# Tuning an antibody Fv against a DUF6894 protein

A tyrosine on a helix, surrounded by glutamates and hydrophobic side chains, is the landmark of this site on a DUF6894 domain-containing protein from Alphaproteobacteria.

Target sequence: MPRYYFDIKDGQDFPDAEGSEWPDLNAARVEAVRYAAEVLKEMPERFWHCEAWLMSVFDQHRQPLFTLKFVAETAPLPKAA

Starting Fv: VH: QVQLQESGPGLVKPSETLSLTCTVSGFSDSPYADHWVRQAPGKGLEWLGVIFIDGSTKYNTPFTSRLTISVDTSKNQFSLKLSSVTAADTAVYYCARRSSPNSHHWGQGTLVTVSS VL: EIVLTQSPDFQSVTPKEKVTITCRASQSVGIDLHWYQQKPDQSPKLLIKHASTLLSGIPSRFSGSGSGTDFTLTINSLEAEDAATYYCQQSDTFPYTFGQGTKLEIK

Backbone model:
């Protein structure tokens, strides 16, 4: 099975040195969502310490495939009537 | 290969502090979550707590007043201190690290006996 | 705290039989339920994560299913080497918890 690498950037860089094997790109995409959700659920405060929380996924040759980006947008102030 | 090894005294007197260190070796470059789990002789697994790479911790409820987990990233080590031990704290203590989606690594475990 | 209750506590089985172990959570854990195998005098080994995802290197005779509160680990043709204690573990809510364990022995 192909090997994929799931790097995290949340104001610091956390490269995935080991990687993991998944049957195809679609399986890697699903795993990226599940892994990102797991990490965000465990450390929700770190999400607020950066402008964007990123997970970048690479193939077995470390070529970029896609990036998941999690951001918060501040609600606009109400208009004065 | 990522390998974890627990170290520390195998015998601790009641009321004293149990102190263990887990040393991580191999090619794990992203230590995300480091756990301590114990198992009393003949009993099941008990999760003690976790330390994350930002130094934040979560502890199992019975241990919140007695347990401290810490990390030394420069040595790739994390540690457990359990204060005011009793015979009920006699167990095999395991350290564990999750460092990628399929990388769940456990130490071999170390028996700590609390006896006078 | 989420209590995980496994069934059965103990089972003596003949090789080649199908074995089913259940885990019931006291409240929903979604799919954040994982299965570990522990052989005598060894550390636990993760077999299945997120209810049904089989880890690399784990034999295909192992499978998992369920969501919410009811989960099942299945061994579809027991091998002698599968004699071990099996634990479910939830990671939905701190504190993380383990089931009490299910010990499988070979007849």
């Amino acid at each position: 099975m192909p090997r994929y690498y799931f790097d995290i950037k949340d104001g610091q860089d956390f490269p995935d040195a080991e990687g993991s094997e998944w049957p195809d790109l679609n399986a890697a995409r699903v795993e990226a969502v599940r892994y990102a959700a797991e990490v965000l659920k465990e450390m929700p405060e770190r999400f607020w310490h950066c402008e964007a929380w990123l997970m970048s996924v690479f193939d077995q040759h470390r070529q970029p495939l896609f990036t998941l980006k999690f951001v918060a947008e501040t609600a606009p102030l109400p208009k004065a009537a | 290969q990522v390998q974890l090894q627990e170290s520390g005294p195998g015998l601790v007197k009641p009321s004293e502090t149990l102190s263990l260190t887990c040393t991580v070796s191999g090619f794990s470059d992203s230590p995300y979550a480091d756990h301590w789990v114990r198992q009393a002789p003949g009993k099941g697994l008990e999760w003690l707590g976790v330390i994350f790479i930002d130094g934040s911790t979560k502890y199992n409820t019975p241990f919140t007043s007695r347990l401290t987990i810490s990390v030394d990233t420069s040595k790739n080590q994390f540690s457990l201190k359990l204060s005011s031990v009793t015979a009920a704290d006699t167990a095999v203590y395991y350290c564990a690290r999750r460092s990628s989606p399929n990388s769940h690594h456990w130490g071999q475990g170390t028996l700590v006996t609390v006896s006078s | 705290e989420i209590v995980l209750t496994q069934s059965p506590d103990f089972q003596s089985v003949t090789p080649k039989e199908k074995v089913t172990i259940t885990c019931r959570a006291s409240q929903s854990v979604g799919i954040d339920l994982h299965w570990y195998q522990q052989k005598p005098d060894q550390s636990p080994k993760l077999l299945i994560k997120h209810a049904s995802t089989l880890l690399s290197g784990i034999p295909s005779r192992f499978s998992g299913s369920g969501s919410g509160t009811d989960f099942t680990l299945t061994i579809n043709s027991l091998e002698a080497e599968d004699a071990a204690t099996y634990y479910c573990q939830q990671s939905d809510t701190f504190p993380y918890t383990f089931g009490q364990g299910t010990k499988l022995e070979i007849k």

That tyrosine is Y35. Target residues have no prefix, while binder residues take H: (heavy) or L: (light) and are numbered sequentially along each chain. All structures and binding effects here are inferred by computation, not measured. Each trial modifies the working design, the best so far.

## 1. H:Y32F

H:Y32 in CDR-H1 lies against V39 and M43 and hydrogen-bonds to the V39 backbone. Removing its hydroxyl is computed to be neutral, so tyrosine stays. Phenylalanine holds no steady contact, which suggests those interactions contribute little.

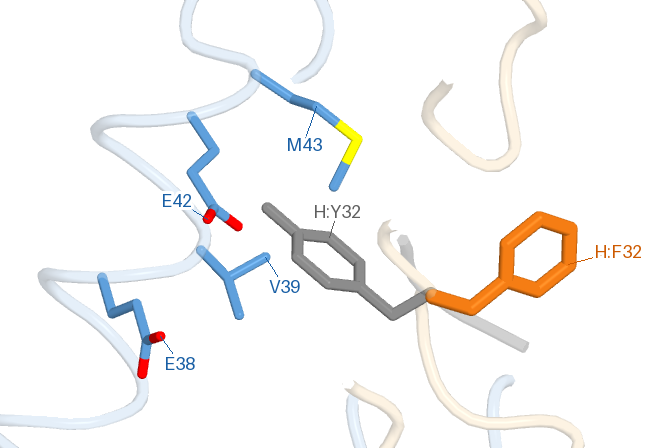
H:Y32F near V39 and M43, with the old side chain gray, the new one orange and target residues blue. Dashes in these pictures mark polar contacts in a single prediction; the text follows the consensus of the predictions, so the two can differ.

## 2. H:F52L/H:P101F/H:S103G/H:H105Y

H:F52 in CDR-H2 touches E42 and M43. In CDR-H3, H:P101 nestles against F6, E31 and Y35, while H:S103 and H:H105 hydrogen-bond to E18. The set is computed to be strongly unfavorable and is dropped. No reliable binding geometry emerges. Crowding near Y35 and lost bonds to E18 are plausible causes, but no single change can be blamed.

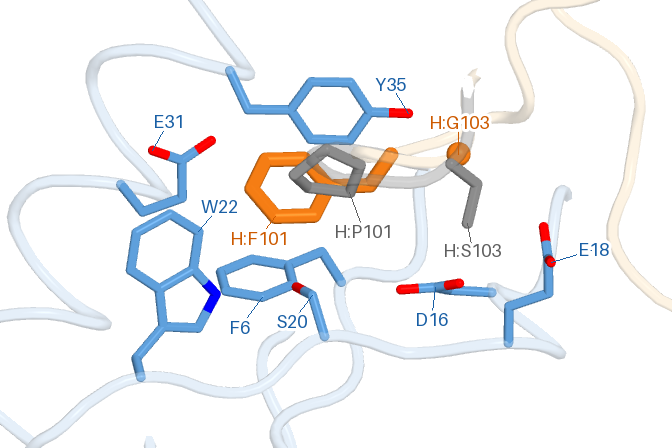
H:P101F and H:S103G laid onto the earlier pose, near F6, E18, E31 and Y35.

## 3. H:I53S

H:I53 in CDR-H2 rests on F14. Serine is computed to be favorable and enters the working design. It only grazes M43, but H:D54 now touches that residue, and backbone hydrogen bonds form from H:S99 to Y35 and L:S91 to K41. Bonds from H:S99 to E18 and L:Y96 to E42 disappear. The benefit may come from the interface resettling.

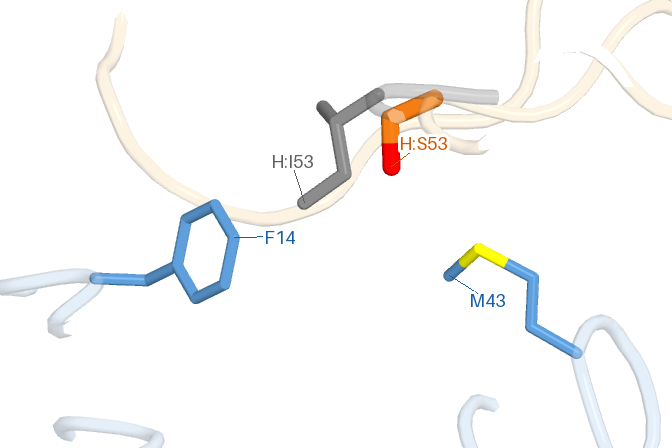
H:I53S beside F14 and M43.

## 4. H:P31Y

H:P31 in CDR-H1 sits on a hydrophobic patch of I8, F14 and V39. The change is computed to be neutral and is not kept. Tyrosine retains those contacts, reaches M43 and hydrogen-bonds to E42, so the contacts alone don't explain the lack of gain.

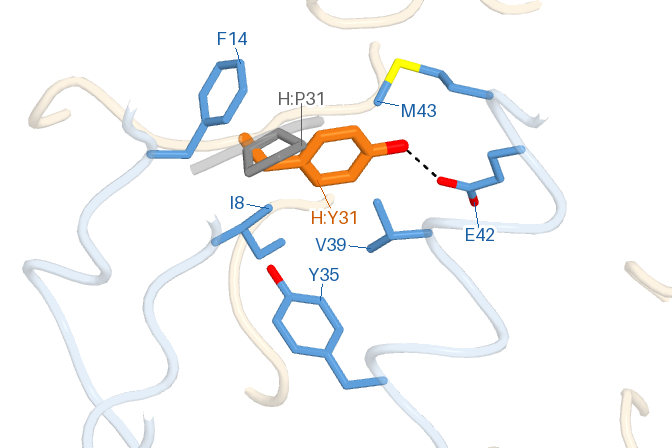
H:P31Y among I8, F14, V39, E42 and M43.

## 5. H:P101Y

H:P101 contacts F6, E31 and Y35. Tyrosine here is computed to be strongly unfavorable, and proline remains. The new ring touches W22 and Y35 and hydrogen-bonds to E31, but loses F6, while L:K49 switches its salt bridge from E31 to E38. This spot probably suits a compact residue, which would also fit trial 2.

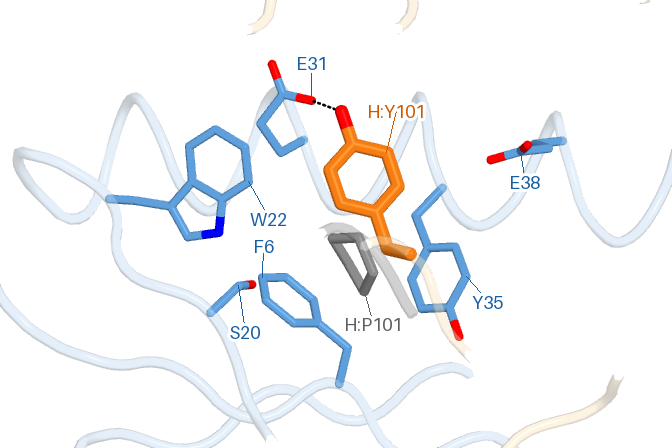
H:P101Y with F6, W22, E31 and Y35.

## 6. H:S99R

H:S99 in CDR-H3 bonds to Y35 through its backbone. Arginine is computed to be unfavorable and is discarded. It keeps that bond, lies against F14 and hydrogen-bonds to the backbone of F14 and P15. However, H:P31 loses I8 and F14, so the long side chain may gain its contacts at a neighbor's expense.

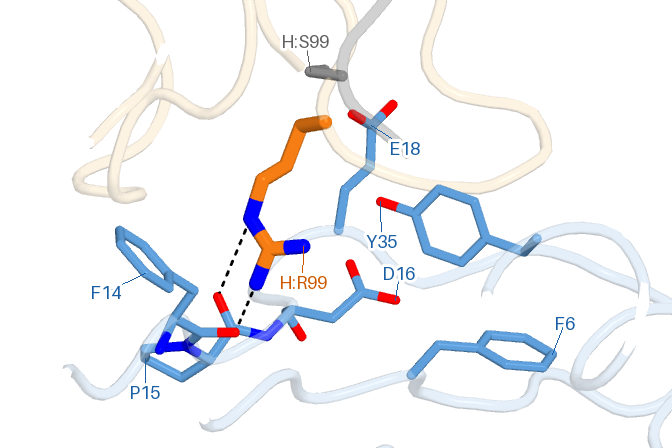
H:S99R near F14, P15 and Y35.

## 7. H:S100G

H:S100 only brushes D16, E18 and Y35. Removing its side chain is computed to be favorable, and glycine is carried forward. It has little contact itself, but H:R98 now leans on Y35, while the H:S99 backbone bond goes. Glycine's flexibility may let CDR-H3 fit more comfortably around Y35.

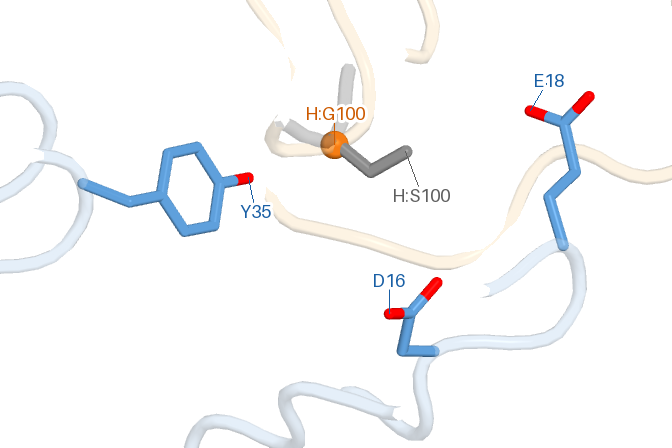
H:S100G beside D16, E18 and Y35.

## 8. L:K49D

The framework residue L:K49 forms a salt bridge with E31. Reversing its charge is computed to be unfavorable, so lysine stays. Aspartate finds no steady partner, and new contacts from L:H50 to R34 apparently don't compensate. A short acid is probably a poor match for this glutamate-bearing helix.

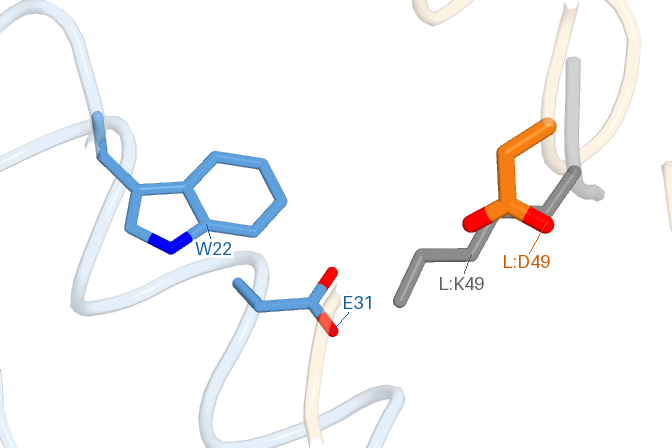
L:K49D with W22 and E31.

## 9. H:S53R

H:S53 makes only glancing contact with M43. Arginine is computed to be neutral, leaving the working design unchanged. It forms a salt bridge with D10 and touches F14, but H:P31 loses I8, F14 and V39. The gains and losses may cancel.

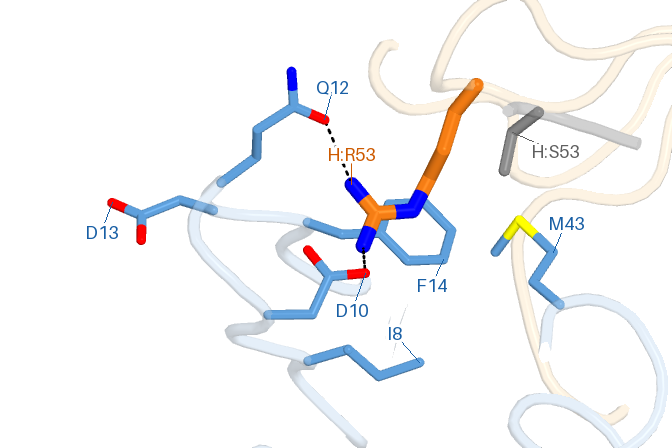
H:S53R near D10, F14 and M43.

## 10. H:P31Y

H:P31 still touches I8, F14 and V39, now with H:G100 in the design. This time tyrosine is computed to be favorable and is adopted. It adds M43 to those contacts, H:S30 hydrogen-bonds to the backbone of P15 and A17, and H:S99 regains E18. Only H:S100G separates this variant from trial 4, so the glycine may help the loops accommodate the larger ring.

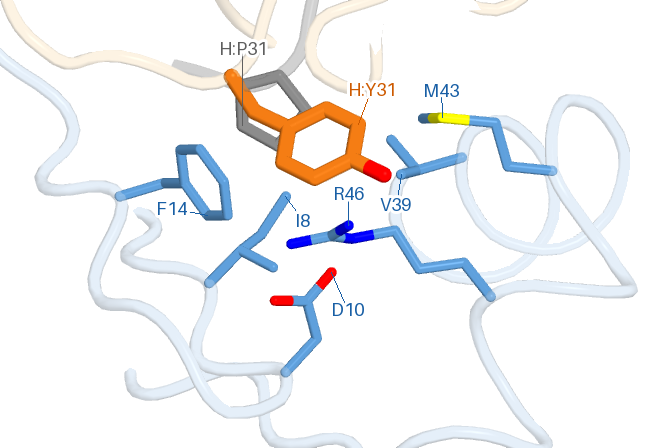
H:P31Y among I8, F14, V39 and M43.

## 11. H:D29N/H:Y32S/H:S53I/H:N102M

At this point H:D29 touches P15, H:Y32 has no steady contact, H:S53 touches F14 and H:N102 skims S20. Together the changes are computed to be favorable, and all are kept.

The restored H:I53 spans F14, M43 and R46, and H:M102 lies against S20 and W22. H:N29 makes only faint contacts and H:S32 no steady ones. H:Y31 gains hydrogen bonds to D10 and W53, while H:S30 loses its bonds to the target backbone. Broader hydrophobic coverage and a better anchored tyrosine could explain the gain, but the credit cannot be divided.

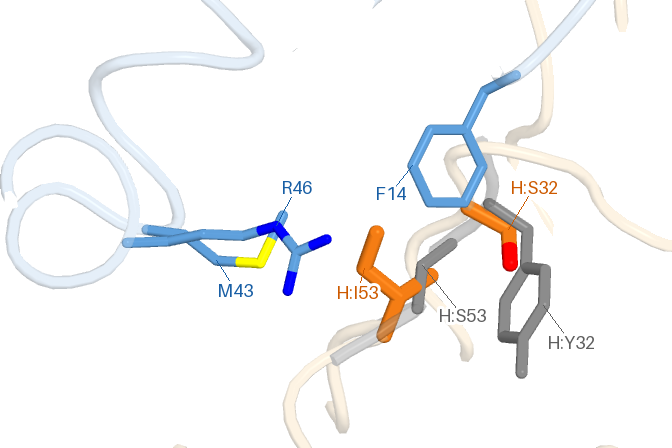
H:S53I and H:Y32S with F14, M43 and R46.

## 12. H:M102A

H:M102 in CDR-H3 covers S20 and W22. Trimming it is computed to be neutral, and methionine is retained. Alanine hardly reaches either residue, while the light chain gains hydrogen bonds to R34 and E21. Methionine's packing seems either modest in value or easily replaced.

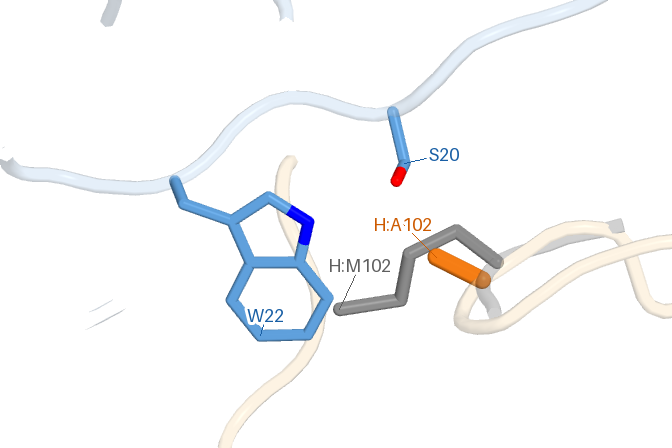
H:M102A beside S20 and W22.

## 13. H:F52I

H:F52 rests against E42 and M43. The swap is computed to be neutral and is not adopted. Isoleucine keeps only M43, H:Y31 loses D10 and M43, and H:S30 regains its bonds to P15 and A17. An aromatic ring appears optional here.

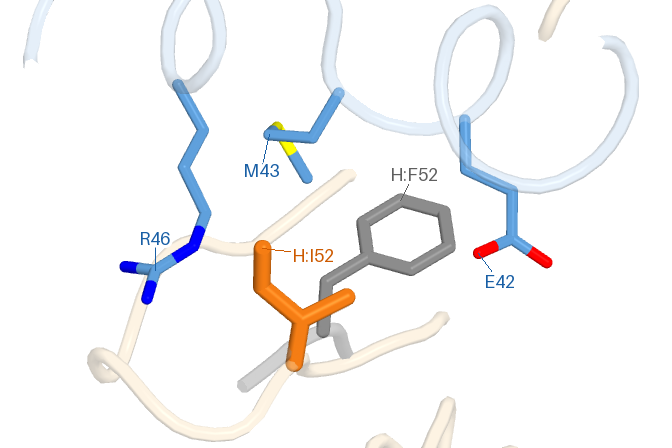
H:F52I near E42, M43 and R46.

## 14. H:R98Y

H:R98 in CDR-H3 lies on Y35 and forms salt bridges with E38 and E42. Replacing it is computed to be unfavorable, so arginine stays. Tyrosine makes no lasting contact, H:I53 and H:D54 lose M43, and H:S99 loses E18. L:Y96 picks up a hydrogen bond to E42, probably a weak substitute for the paired charges.

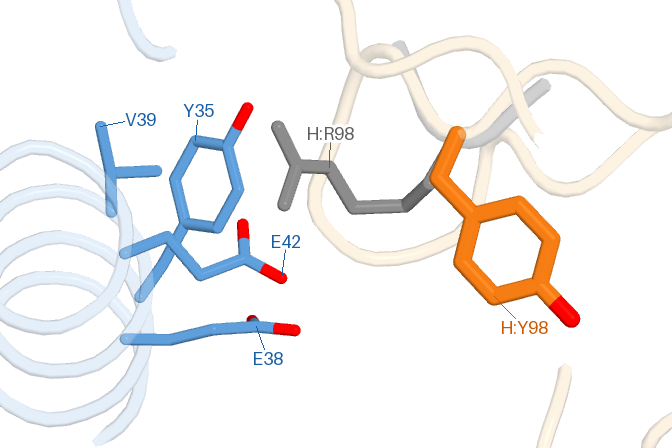
H:R98Y with Y35, E38 and E42.

## 15. L:S91Q

L:S91 in CDR-L3 hydrogen-bonds to K41 through its backbone. Glutamine is computed to be neutral, and serine remains. The new residue scarcely meets K41. That bond may be dispensable because L:D32 and L:D92 already pair with this lysine.

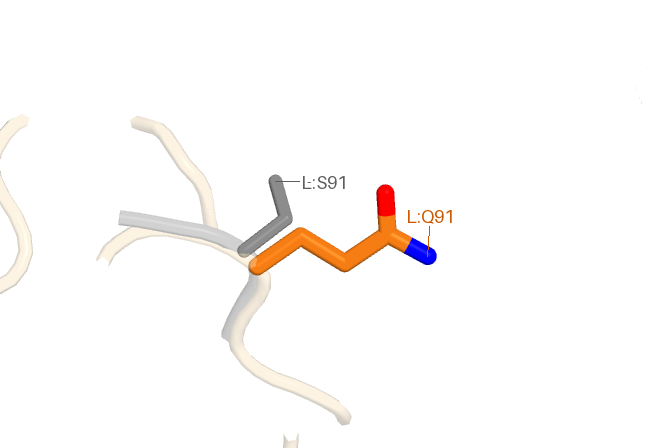
L:S91Q, with no target residue close enough to be drawn.

## 16. H:R98I

Isoleucine now replaces the arginine that contacts Y35, E38 and E42. The change is computed to be unfavorable and is rejected. Isoleucine has no steady contact, and the same links to M43 and E18 vanish as in trial 14. With aromatic and aliphatic replacements faring alike, charge and reach are the likely requirements.

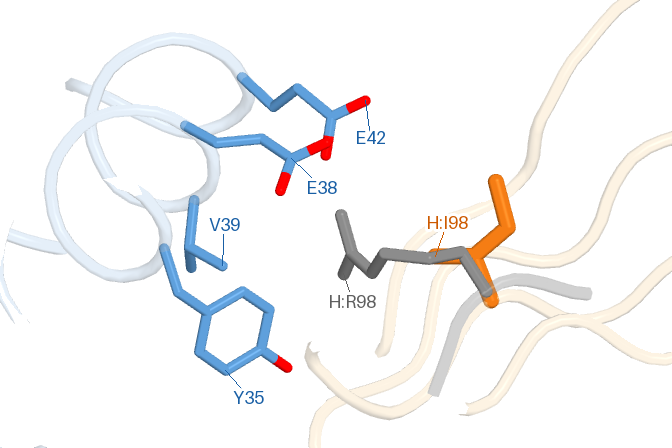
H:R98I with Y35, E38 and E42.

## 17. L:H50R

L:H50 in CDR-L2 lightly touches R34 and E38. Arginine is computed to be neutral, so histidine stays. The arginine contacts R34 and forms salt bridges with E31 and E38, but L:K49 shifts from E31 to E38 and H:G100 loses a backbone bond to Y35. The extra charge may mostly compete for glutamates that already have partners.

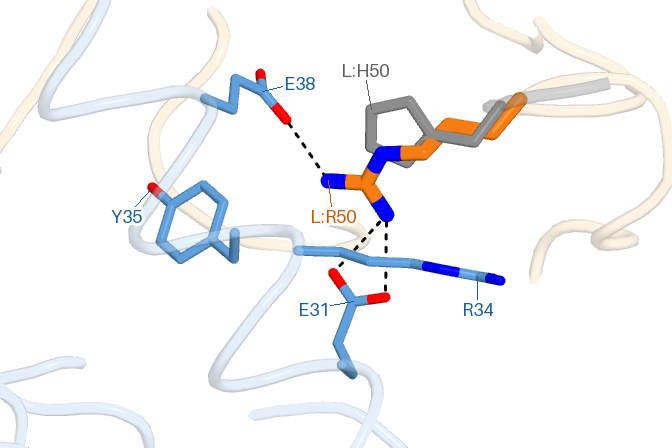
L:H50R near E31, R34, Y35 and E38.

## The final design

The best design comes from trial 11 and carries H:D29N/H:P31Y/H:Y32S/H:S100G/H:N102M, with H:I53 back as it began. Relative to the start, it is computed to be strongly favorable, and its interface is predicted with confidence.

Final Fv: VH: QVQLQESGPGLVKPSETLSLTCTVSGFSNSYSADHWVRQAPGKGLEWLGVIFIDGSTKYNTPFTSRLTISVDTSKNQFSLKLSSVTAADTAVYYCARRSGPMSHHWGQGTLVTVSS VL: EIVLTQSPDFQSVTPKEKVTITCRASQSVGIDLHWYQQKPDQSPKLLIKHASTLLSGIPSRFSGSGSGTDFTLTINSLEAEDAATYYCQQSDTFPYTFGQGTKLEIK

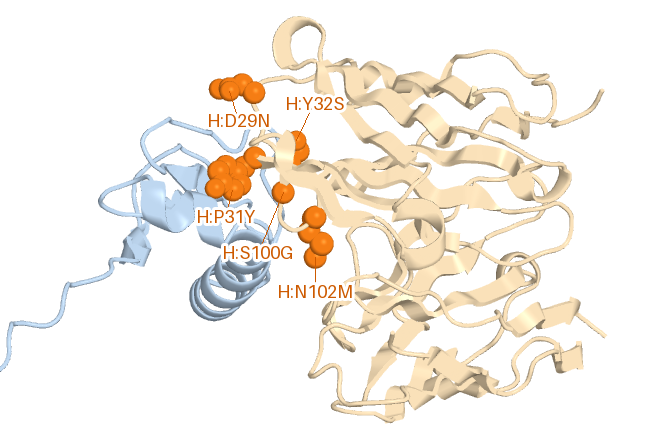
The final complex, with the target pale blue, the binder pale orange and side chains that differ from the start as orange spheres.

## What this target wants

The predictions favor well-placed positive charges facing the helix: H:R98 against E38 and E42, and L:K49 against E31. Beside Y35 they favor a compact turn of H:G100 and H:P101. With that glycine present, they prefer H:Y31 on the patch of I8, F14, V39 and M43, where it can also hydrogen-bond to D10 and W53.

The modelled interface also places polar CDR-H3 side chains around E18 and light-chain aspartates at K41, though their individual value is not established. H:F52, H:M102 and L:S91 each tolerate a replacement, and the choice at H:53 may depend on its neighbors.

The predictions argue against a bulky aromatic at H:101, an uncharged residue at H:98, an acid at L:49 and arginine at H:99. They give little reward for new contacts that merely displace existing ones.